User: What surface does this minibinder cover on its target, an alphaproteobacterial DUF1795 domain-containing protein?

Target: MIQGMQMDCPPGWQDRSMLILSAAQPGGSGVTPNMVVTQDRLPPDLPEPPEERMAALLDRQVAQMRGQLANFAEVSRRILAGSRRPTAELRVDWSSPQALLTQWVTFVDAGEGRLLVATGTAGRADFAAAEPVFREMLRSFRLG

Starting binder: MTEDEREARRLYEEFIDAMRNGSSAEEIDEAFDRLLSFEERAGLDSSELNFALRIYFGIRIDR

The two are predicted to dock like this:
Amino acid sequence: MIQGMQMDCPPGWQDRSMLILSAAQPGGSGVTPNMVVTQDRLPPDLPEPPEERMAALLDRQVAQMRGQLANFAEVSRRILAGSRRPTAELRVDWSSPQALLTQWVTFVDAGEGRLLVATGTAGRADFAAAEPVFREMLRSFRLG
Amino acid sequence: MTEDEREARRLYEEFIDAMRNGSSAEEIDEAFDRLLSFEERAGLDSSELNFALRIYFGIRIDR
Repeated sequence: MIQGMQMDCPPGWQDRSMLILSAAQPGGSGVTPNMVVTQDRLPPDLPEPPEERMAALLDRQVAQMRGQLANFAEVSRRILAGSRRPTAELRVDWSSPQALLTQWVTFVDAGEGRLLVATGTAGRADFAAAEPVFREMLRSFRLG
Repeated sequence: MTEDEREARRLYEEFIDAMRNGSSAEEIDEAFDRLLSFEERAGLDSSELNFALRIYFGIRIDR
């Protein structure tokens, strides 16, 4: 839990902050389950309607991951049509040299051309146990 | 593309190659550190770095 931490980004500075949360112990595969929230820019050439925008974003993200990550497979995707901010989810499998991984990646269009990306990672064999924890973390995730 | 952007792309590709080619955890760490350090020095915030961040920190946690 992040205990009320806030810090202003002064004029002329760029907010490149990240959130990193990790389980206290590795899973059976040796991978320690973790959640990382990063920032990115929303591509400017996506469709205007929010649902189409997020679908096109997912297509691009999958193409990038498939081209660059070993043994990549898309497991599922979902557009969250009822969300306050346009949101898309992606579940993927891929391999690092050390482990088979599953990631649950959530993309949030945060406005003003900003994209927030929450990535939950666990060993593939461990993901079923990690998933409820990731779901609760994502449920508690708030944009201030 | 600026000279800094070309170098950042090259360092990103080295990180991706390390991830794909069975490199040791240490080699992956070093490739990531070179990419991050260069982009910080150059004042860059590329989409490549942002992708690398979410991939790298997802796999690094054991250290």

Reply: It covers a largely hydrophobic sheet face, a neighbouring helix and nearby loops, mostly with its third helix. All structures and binding outcomes here come from prediction rather than measurement. Each step changes the parent sequence, the best binder so far.

User: The first step combines Gly22Val, Ser24His and Phe51Asn. The two loop residues graze target Pro97 and Gln98, while Phe51, in helix 3, rests against target Gln64, Met65 and Leu69. Is that an improvement?

Reply: No, a large predicted regression, with no reliable pose. Losing the aromatic ring could leave a hydrophobic patch uncovered, though the loop changes may contribute.

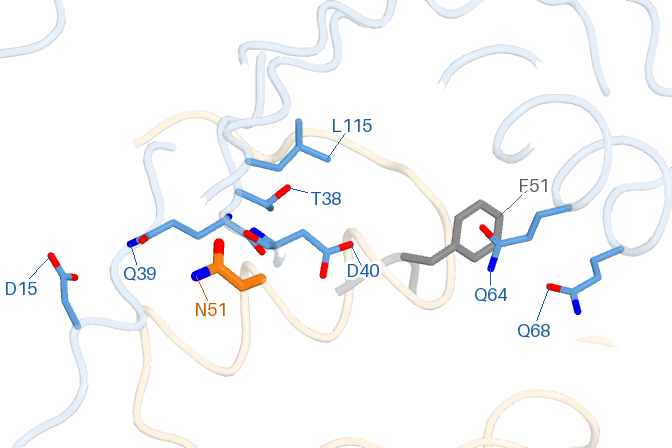
Phe51Asn on the earlier pose near target Gln64 and Gln68, with the old side chain gray, the new orange and target residues blue. The close-ups each come from a single predicted structure, whose polar contacts are dashed; the text follows the consensus of the predictions, so the two can differ.

User: What's the verdict on Arg20Lys? This helix 1 arginine leans on target Gln68.

Reply: Neutral, with predicted binding unchanged. Lysine keeps that contact and hydrogen-bonds to the backbone of target Gly67, so one long, positive side chain seems to replace another.

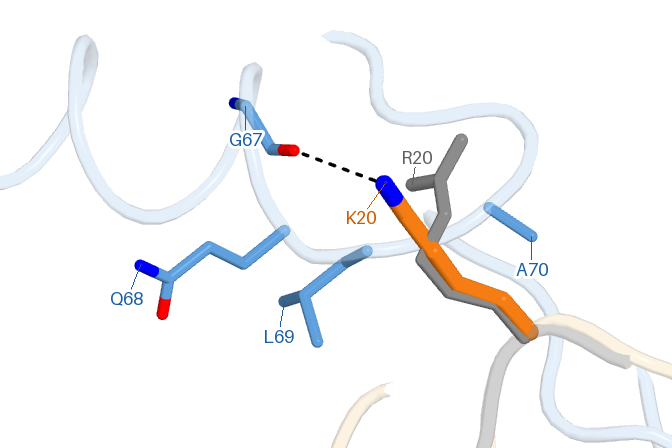
Arg20Lys beside target Gly67 and Gln68.

User: Now Arg20Lys with Ala25Leu and Ile55Leu. Ala25, in helix 2, brushes target Gln98, and Ile55, in helix 3, meets target Leu69 and Trp94. Gain, loss or wash?

Reply: A predicted loss. Leu25 settles against Gln98 and Leu55 keeps both partners, but binder Phe51 loses Leu69. Since Arg20Lys alone is neutral, suspicion falls on the leucines.

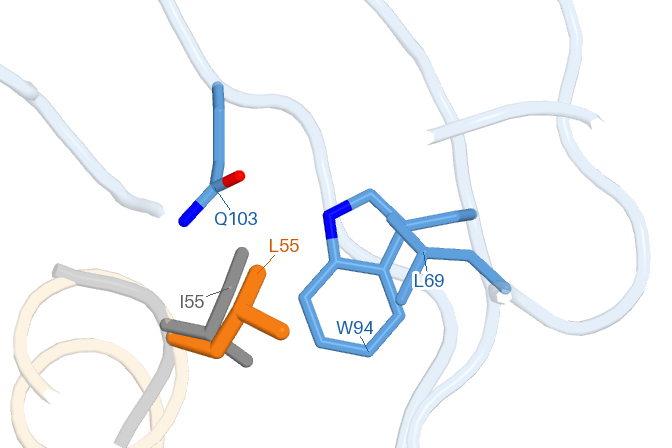
Ile55Leu with target Leu69 and Trp94.

User: Phe51Leu replaces the ring against target Gln64, Met65 and Leu69. Is it predicted to bind better or worse?

Reply: Worse; predicted binding drops, and the pose is uncertain. Hydrophobicity alone seems insufficient here, perhaps because leucine cannot span the patch as a ring does.

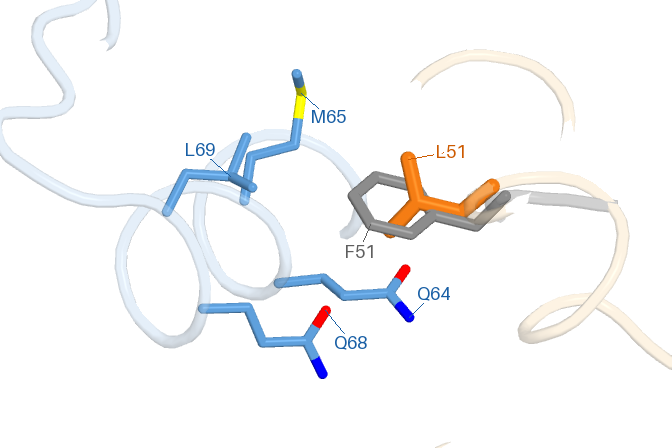
Phe51Leu near target Gln64, Met65 and Leu69.

User: Phe57, in helix 3, lies on target Met18 and Ile20. Does Phe57Arg improve predicted binding?

Reply: No, the prediction is a severe regression, without a dependable pose. Burying a charge against greasy sheet residues is probably costly.

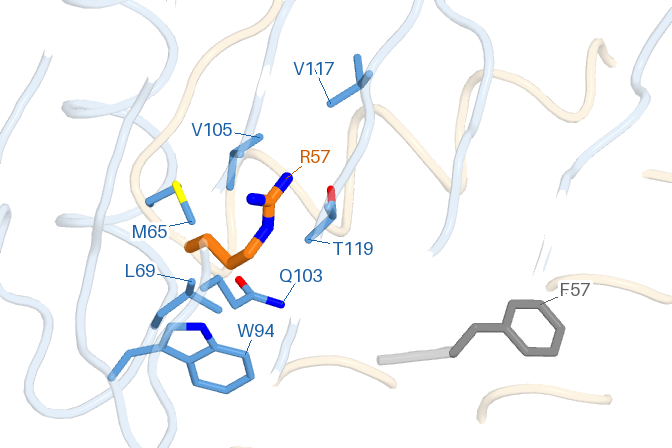
Phe57Arg on the earlier pose, with target Met65, Trp94 and Val117.

User: And the verdict on Phe57Lys, at that same contact?

Reply: Strongly unfavourable, with much weaker predicted binding and again no settled pose. Both results suggest this patch rejects positive charge.

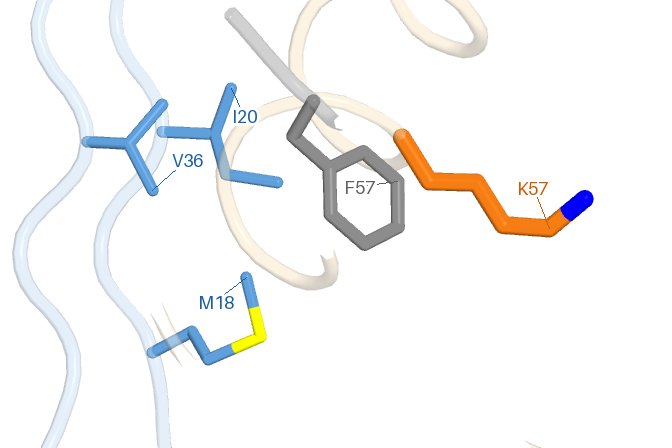
Phe57Lys on the earlier pose, near target Met18, Ile20 and Val36.

User: Next come Arg20Met, Glu39Arg and Ser47Pro. Arg20 contacts target Gln68; Glu39, in helix 2, skims target Arg16; Ser47, in helix 3, skims target Asp40 and Arg41. Gain, loss or wash?

Reply: A heavy predicted loss, with no trustworthy pose. Arg39 might repel target Arg16, or proline might distort the helix, but no change is isolated.

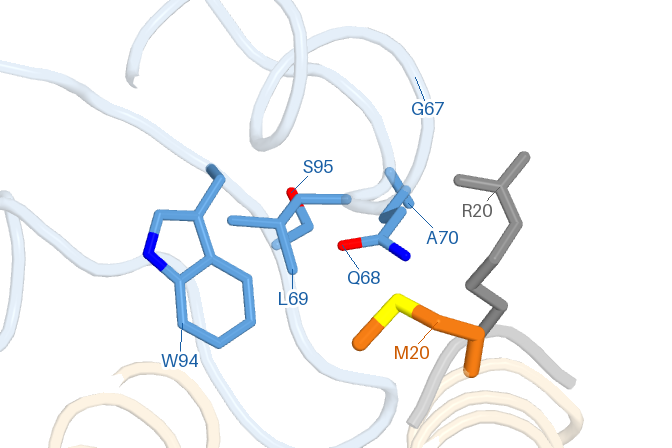
Arg20Met near target Gln68, Leu69 and Ala70.

User: Asp62, at the end of helix 3, lightly touches target Gly30, Val31 and Thr32. Is Asp62Ser better or worse?

Reply: Far better; predicted binding improves sharply. Ser62 forms a backbone-to-backbone hydrogen bond with Thr32. Binder Arg54 gains target Phe107 and binder Ile61 gains target Ile20, while binder Asn50 and Leu53 each shed a contact. A small, uncharged residue probably lets the helix end approach the loop. This becomes the parent sequence.

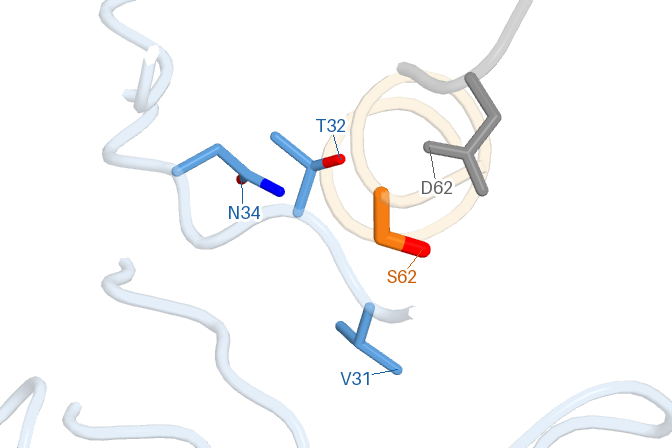
Asp62Ser near target Val31 and Thr32, with the old binder laid onto the new pose.

User: Ile28, in helix 2, sits against target Pro97. Is Ile28Leu an improvement?

Reply: No; predicted binding is neither better nor worse. Leucine makes no lasting target contact, suggesting this one matters little.

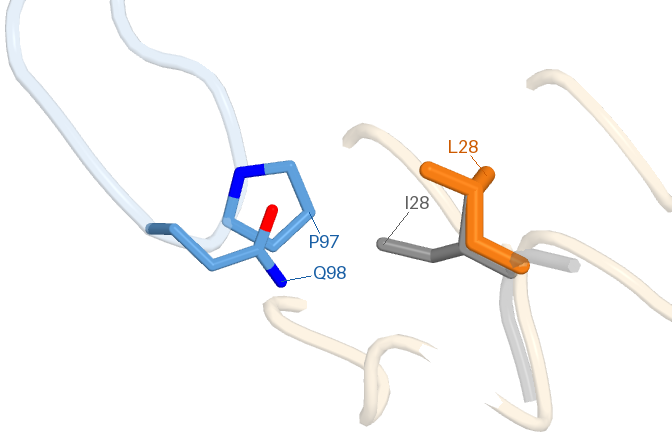
Ile28Leu near target Pro97 and Gln98.

User: What about Met19Leu, Arg54Val and Phe57Met? Met19, in helix 1, contacts target Trp94. Arg54, in helix 3, hydrogen-bonds to target Gln61 and lies against Phe107 and Val117. Phe57 now covers target Met18 and Val36.

Reply: Neutral in the prediction. Leu19 makes only glancing contacts, but Val54 meets target Thr119, Met57 covers target Ile20 and Val36, and binder Leu53 gains target Met18 and Thr38. New packing may offset the losses.

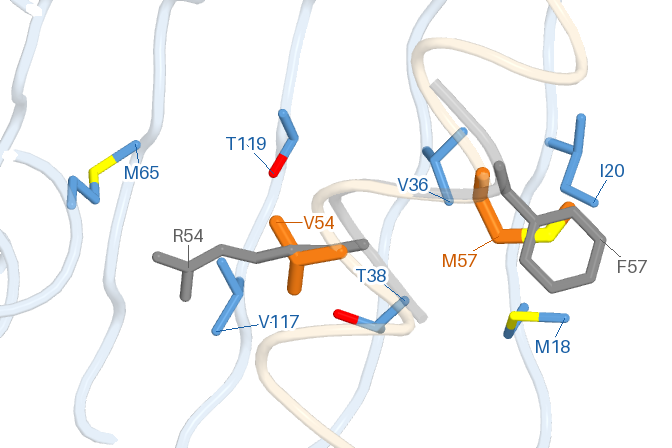
Arg54Val and Phe57Met with target Ile20, Val36 and Thr119.

User: Quick check on Ala25Asp, where alanine just reaches target Gln98: gain, loss or wash?

Reply: A predicted loss. Aspartate hydrogen-bonds to Gln98, but binder Ser62 loses its bond to target Thr32 and binder Phe57 loses target Val36. Those losses may outweigh the new contacts.

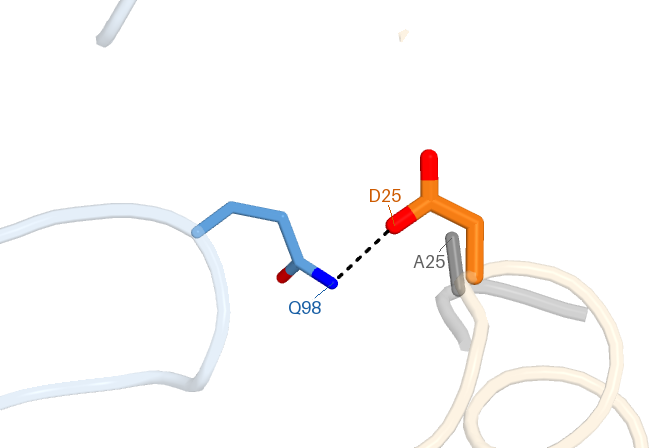
Ala25Asp beside target Gln98.

User: Are Ser23Thr, Arg54Lys and Ile55Leu better or worse? Loop residue Ser23 grazes target Pro97 and Gln98, Arg54 engages target Gln61, Phe107 and Val117, and Ile55 contacts target Leu69 and Trp94.

Reply: Far worse; predicted binding drops steeply. Thr23 has no stable contact, and Lys54 loses Phe107. Leu55 keeps its partners, but binder Phe51 again loses Leu69, hinting that leucine's shape disturbs its neighbour, though Ile55Leu is never tried alone.

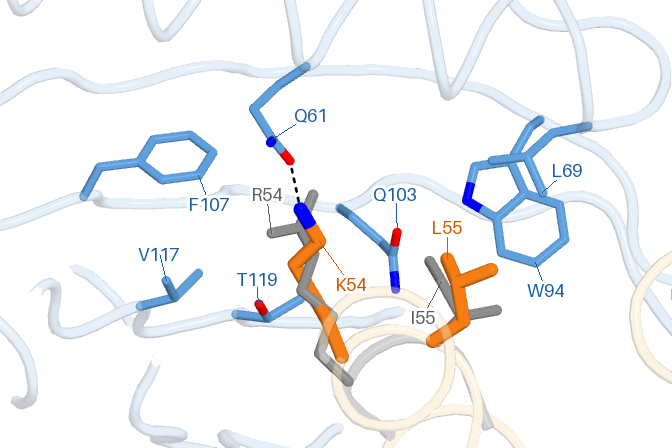
Arg54Lys and Ile55Leu with target Gln61, Leu69, Trp94 and Phe107.

User: Do Ala18Leu, Asn50Leu and Arg54Leu improve things? Ala18, in helix 1, brushes target Pro97; Asn50, in helix 3, hydrogen-bonds to target Asp40, and Arg54 to target Gln61.

Reply: No, a large predicted regression, with no convincing pose. Leucine cannot make either hydrogen bond. Since valine is tolerated at 54 in another combination, Asn50Leu is a plausible but unproven cause.

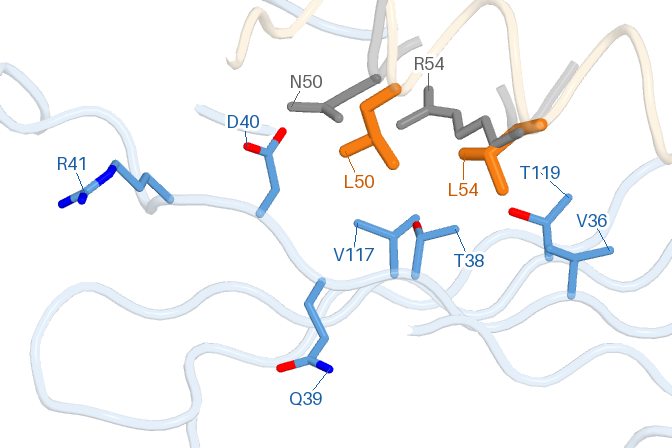
Arg54Leu and Asn50Leu near target Asp40 and Val117.

User: What's the verdict on Tyr12Leu, Arg20His and Leu44Gln? In this parent sequence, helix 1 residues Tyr12 and Arg20 only skim the target around Gln68, and loop residue Leu44 bonds through backbone to target Arg16.

Reply: Strongly unfavourable for predicted binding. Leu12 stays marginal, and His20 hydrogen-bonds to the backbone of target Gln68 and Ala70. The Arg16 bond disappears, as do binder contacts with target Pro97 and Phe107. The contacts don't single out a cause.

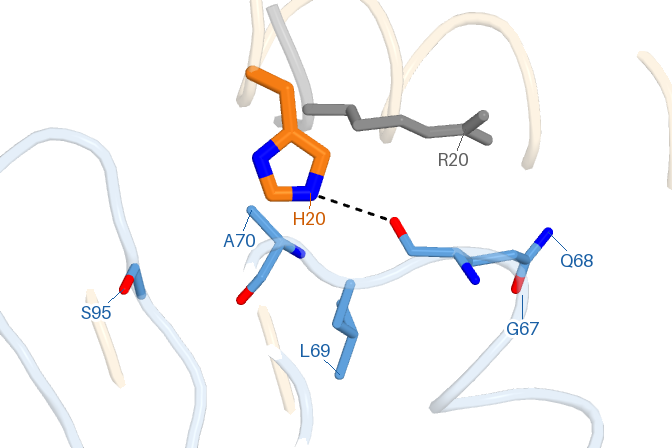
Arg20His with target Gln68, Leu69 and Ala70.

User: Ala18Ile, Ser24Asp and Leu44Met: gain, loss or wash? The first two sites graze target Pro97 and Gln98, and Leu44 has that Arg16 bond.

Reply: A predicted wash. Ile18 makes no steady contact, Asp24 stays peripheral, and Met44 loses the bond, which therefore looks dispensable.

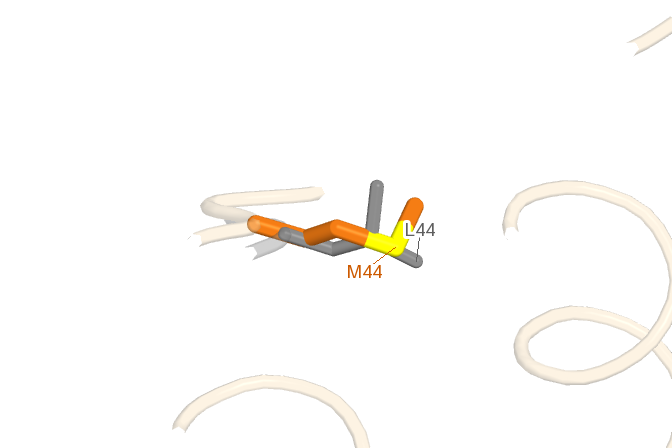
Leu44Met, with no target residue close enough to draw.

User: Is the variant with Arg20Lys, Phe57Tyr and Ile59Tyr predicted to bind better or worse? Arg20 skims target Gly67 and Gln68, Phe57 covers target Met18 and Val36, and Ile59, in helix 3, contacts target Trp94 and Ser96.

Reply: Better; predicted binding improves, and all three carry forward. Lys20 bonds to the Gly67 backbone, Tyr57 keeps both partners, and Tyr59 lies against Ser96 and hydrogen-bonds to target Gln98. Tyrosine's ring and hydroxyl may suit that polar edge, though the credit cannot be divided.

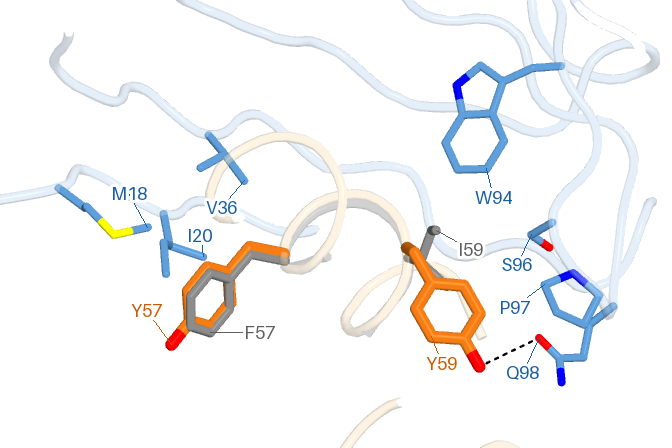
Ile59Tyr and Phe57Tyr with target Met18, Val36, Ser96 and Gln98.

User: Do Ala25Asp, Leu53Ile and Gly58Pro improve on that? Ala25 brushes target Gln98. In helix 3, Leu53 grazes target Met18 and Thr38, and Gly58's backbone bonds to target Asn34.

Reply: Yes, a predicted improvement, giving a new parent sequence. Pro58 keeps the bond and nestles against target Val36 and Thr121, perhaps filling space glycine leaves empty. Ile53 stays marginal, and Asp25 bonds to Gln98 as binder Tyr59 stops doing so. Ala25Asp is unfavourable alone in the earlier parent, so its partners or the new context probably matter.

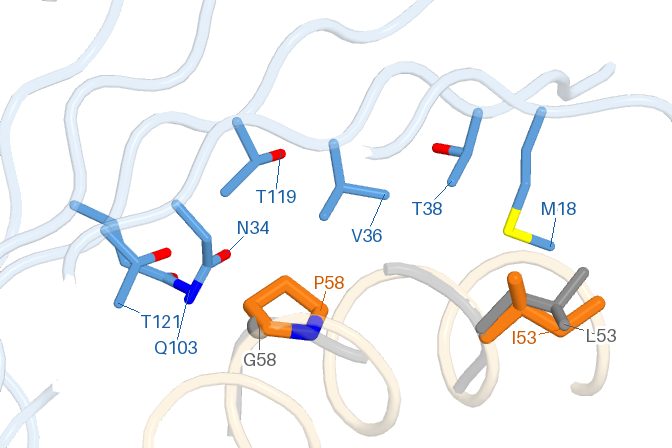
Gly58Pro and Leu53Ile with target Asn34, Val36, Thr38 and Thr121.

User: What's the verdict on Ser62Ala, given serine's backbone bond to target Thr32?

Reply: Neutral; predicted binding is unchanged. Alanine keeps that bond and adds a backbone bond to target Gln98, which binder Asp25 releases. Small size seems to matter more than the hydroxyl.

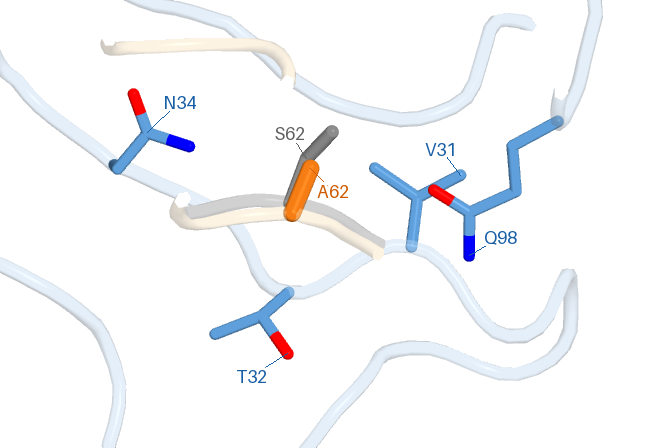
Ser62Ala near target Thr32 and Gln98.

User: Which design is best overall?

Reply: The one carrying Arg20Lys, Ala25Asp, Leu53Ile, Phe57Tyr, Gly58Pro, Ile59Tyr and Asp62Ser. It has a confidently modelled interface and is predicted to bind far better than the start.

Final binder: MTEDEREARRLYEEFIDAMKNGSSDEEIDEAFDRLLSFEERAGLDSSELNFAIRIYYPYRISR

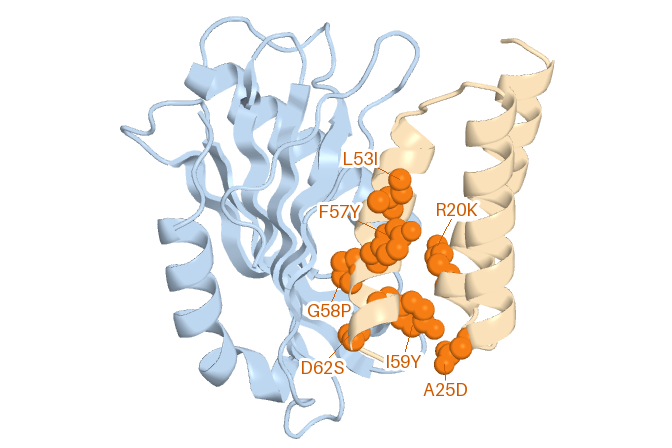
The final complex, with the target pale blue, the binder pale orange and changed side chains as orange spheres.

User: So what does this target want from a binder?

Reply: The predictions favour an interface carried by helix 3. They favour phenylalanine at binder position 51 against target Met65 and Leu69, isoleucine at 55 against target Leu69 and Trp94, an uncharged, largely hydrophobic residue at 57 over target Met18, and a small, neutral residue at 62 beside target Thr32. Binder Asn50 and Arg54 supply hydrogen bonds to target Asp40 and Gln61, though Arg54 can be replaced in one combination. Pro58 and Tyr59 are favoured, but only as parts of combined changes.

The predictions disfavour positive charge at 57, smaller residues at 51, aspartate at 62 and, more tentatively, leucine at 55. An added hydrogen bond at the rim does not by itself mean stronger predicted binding.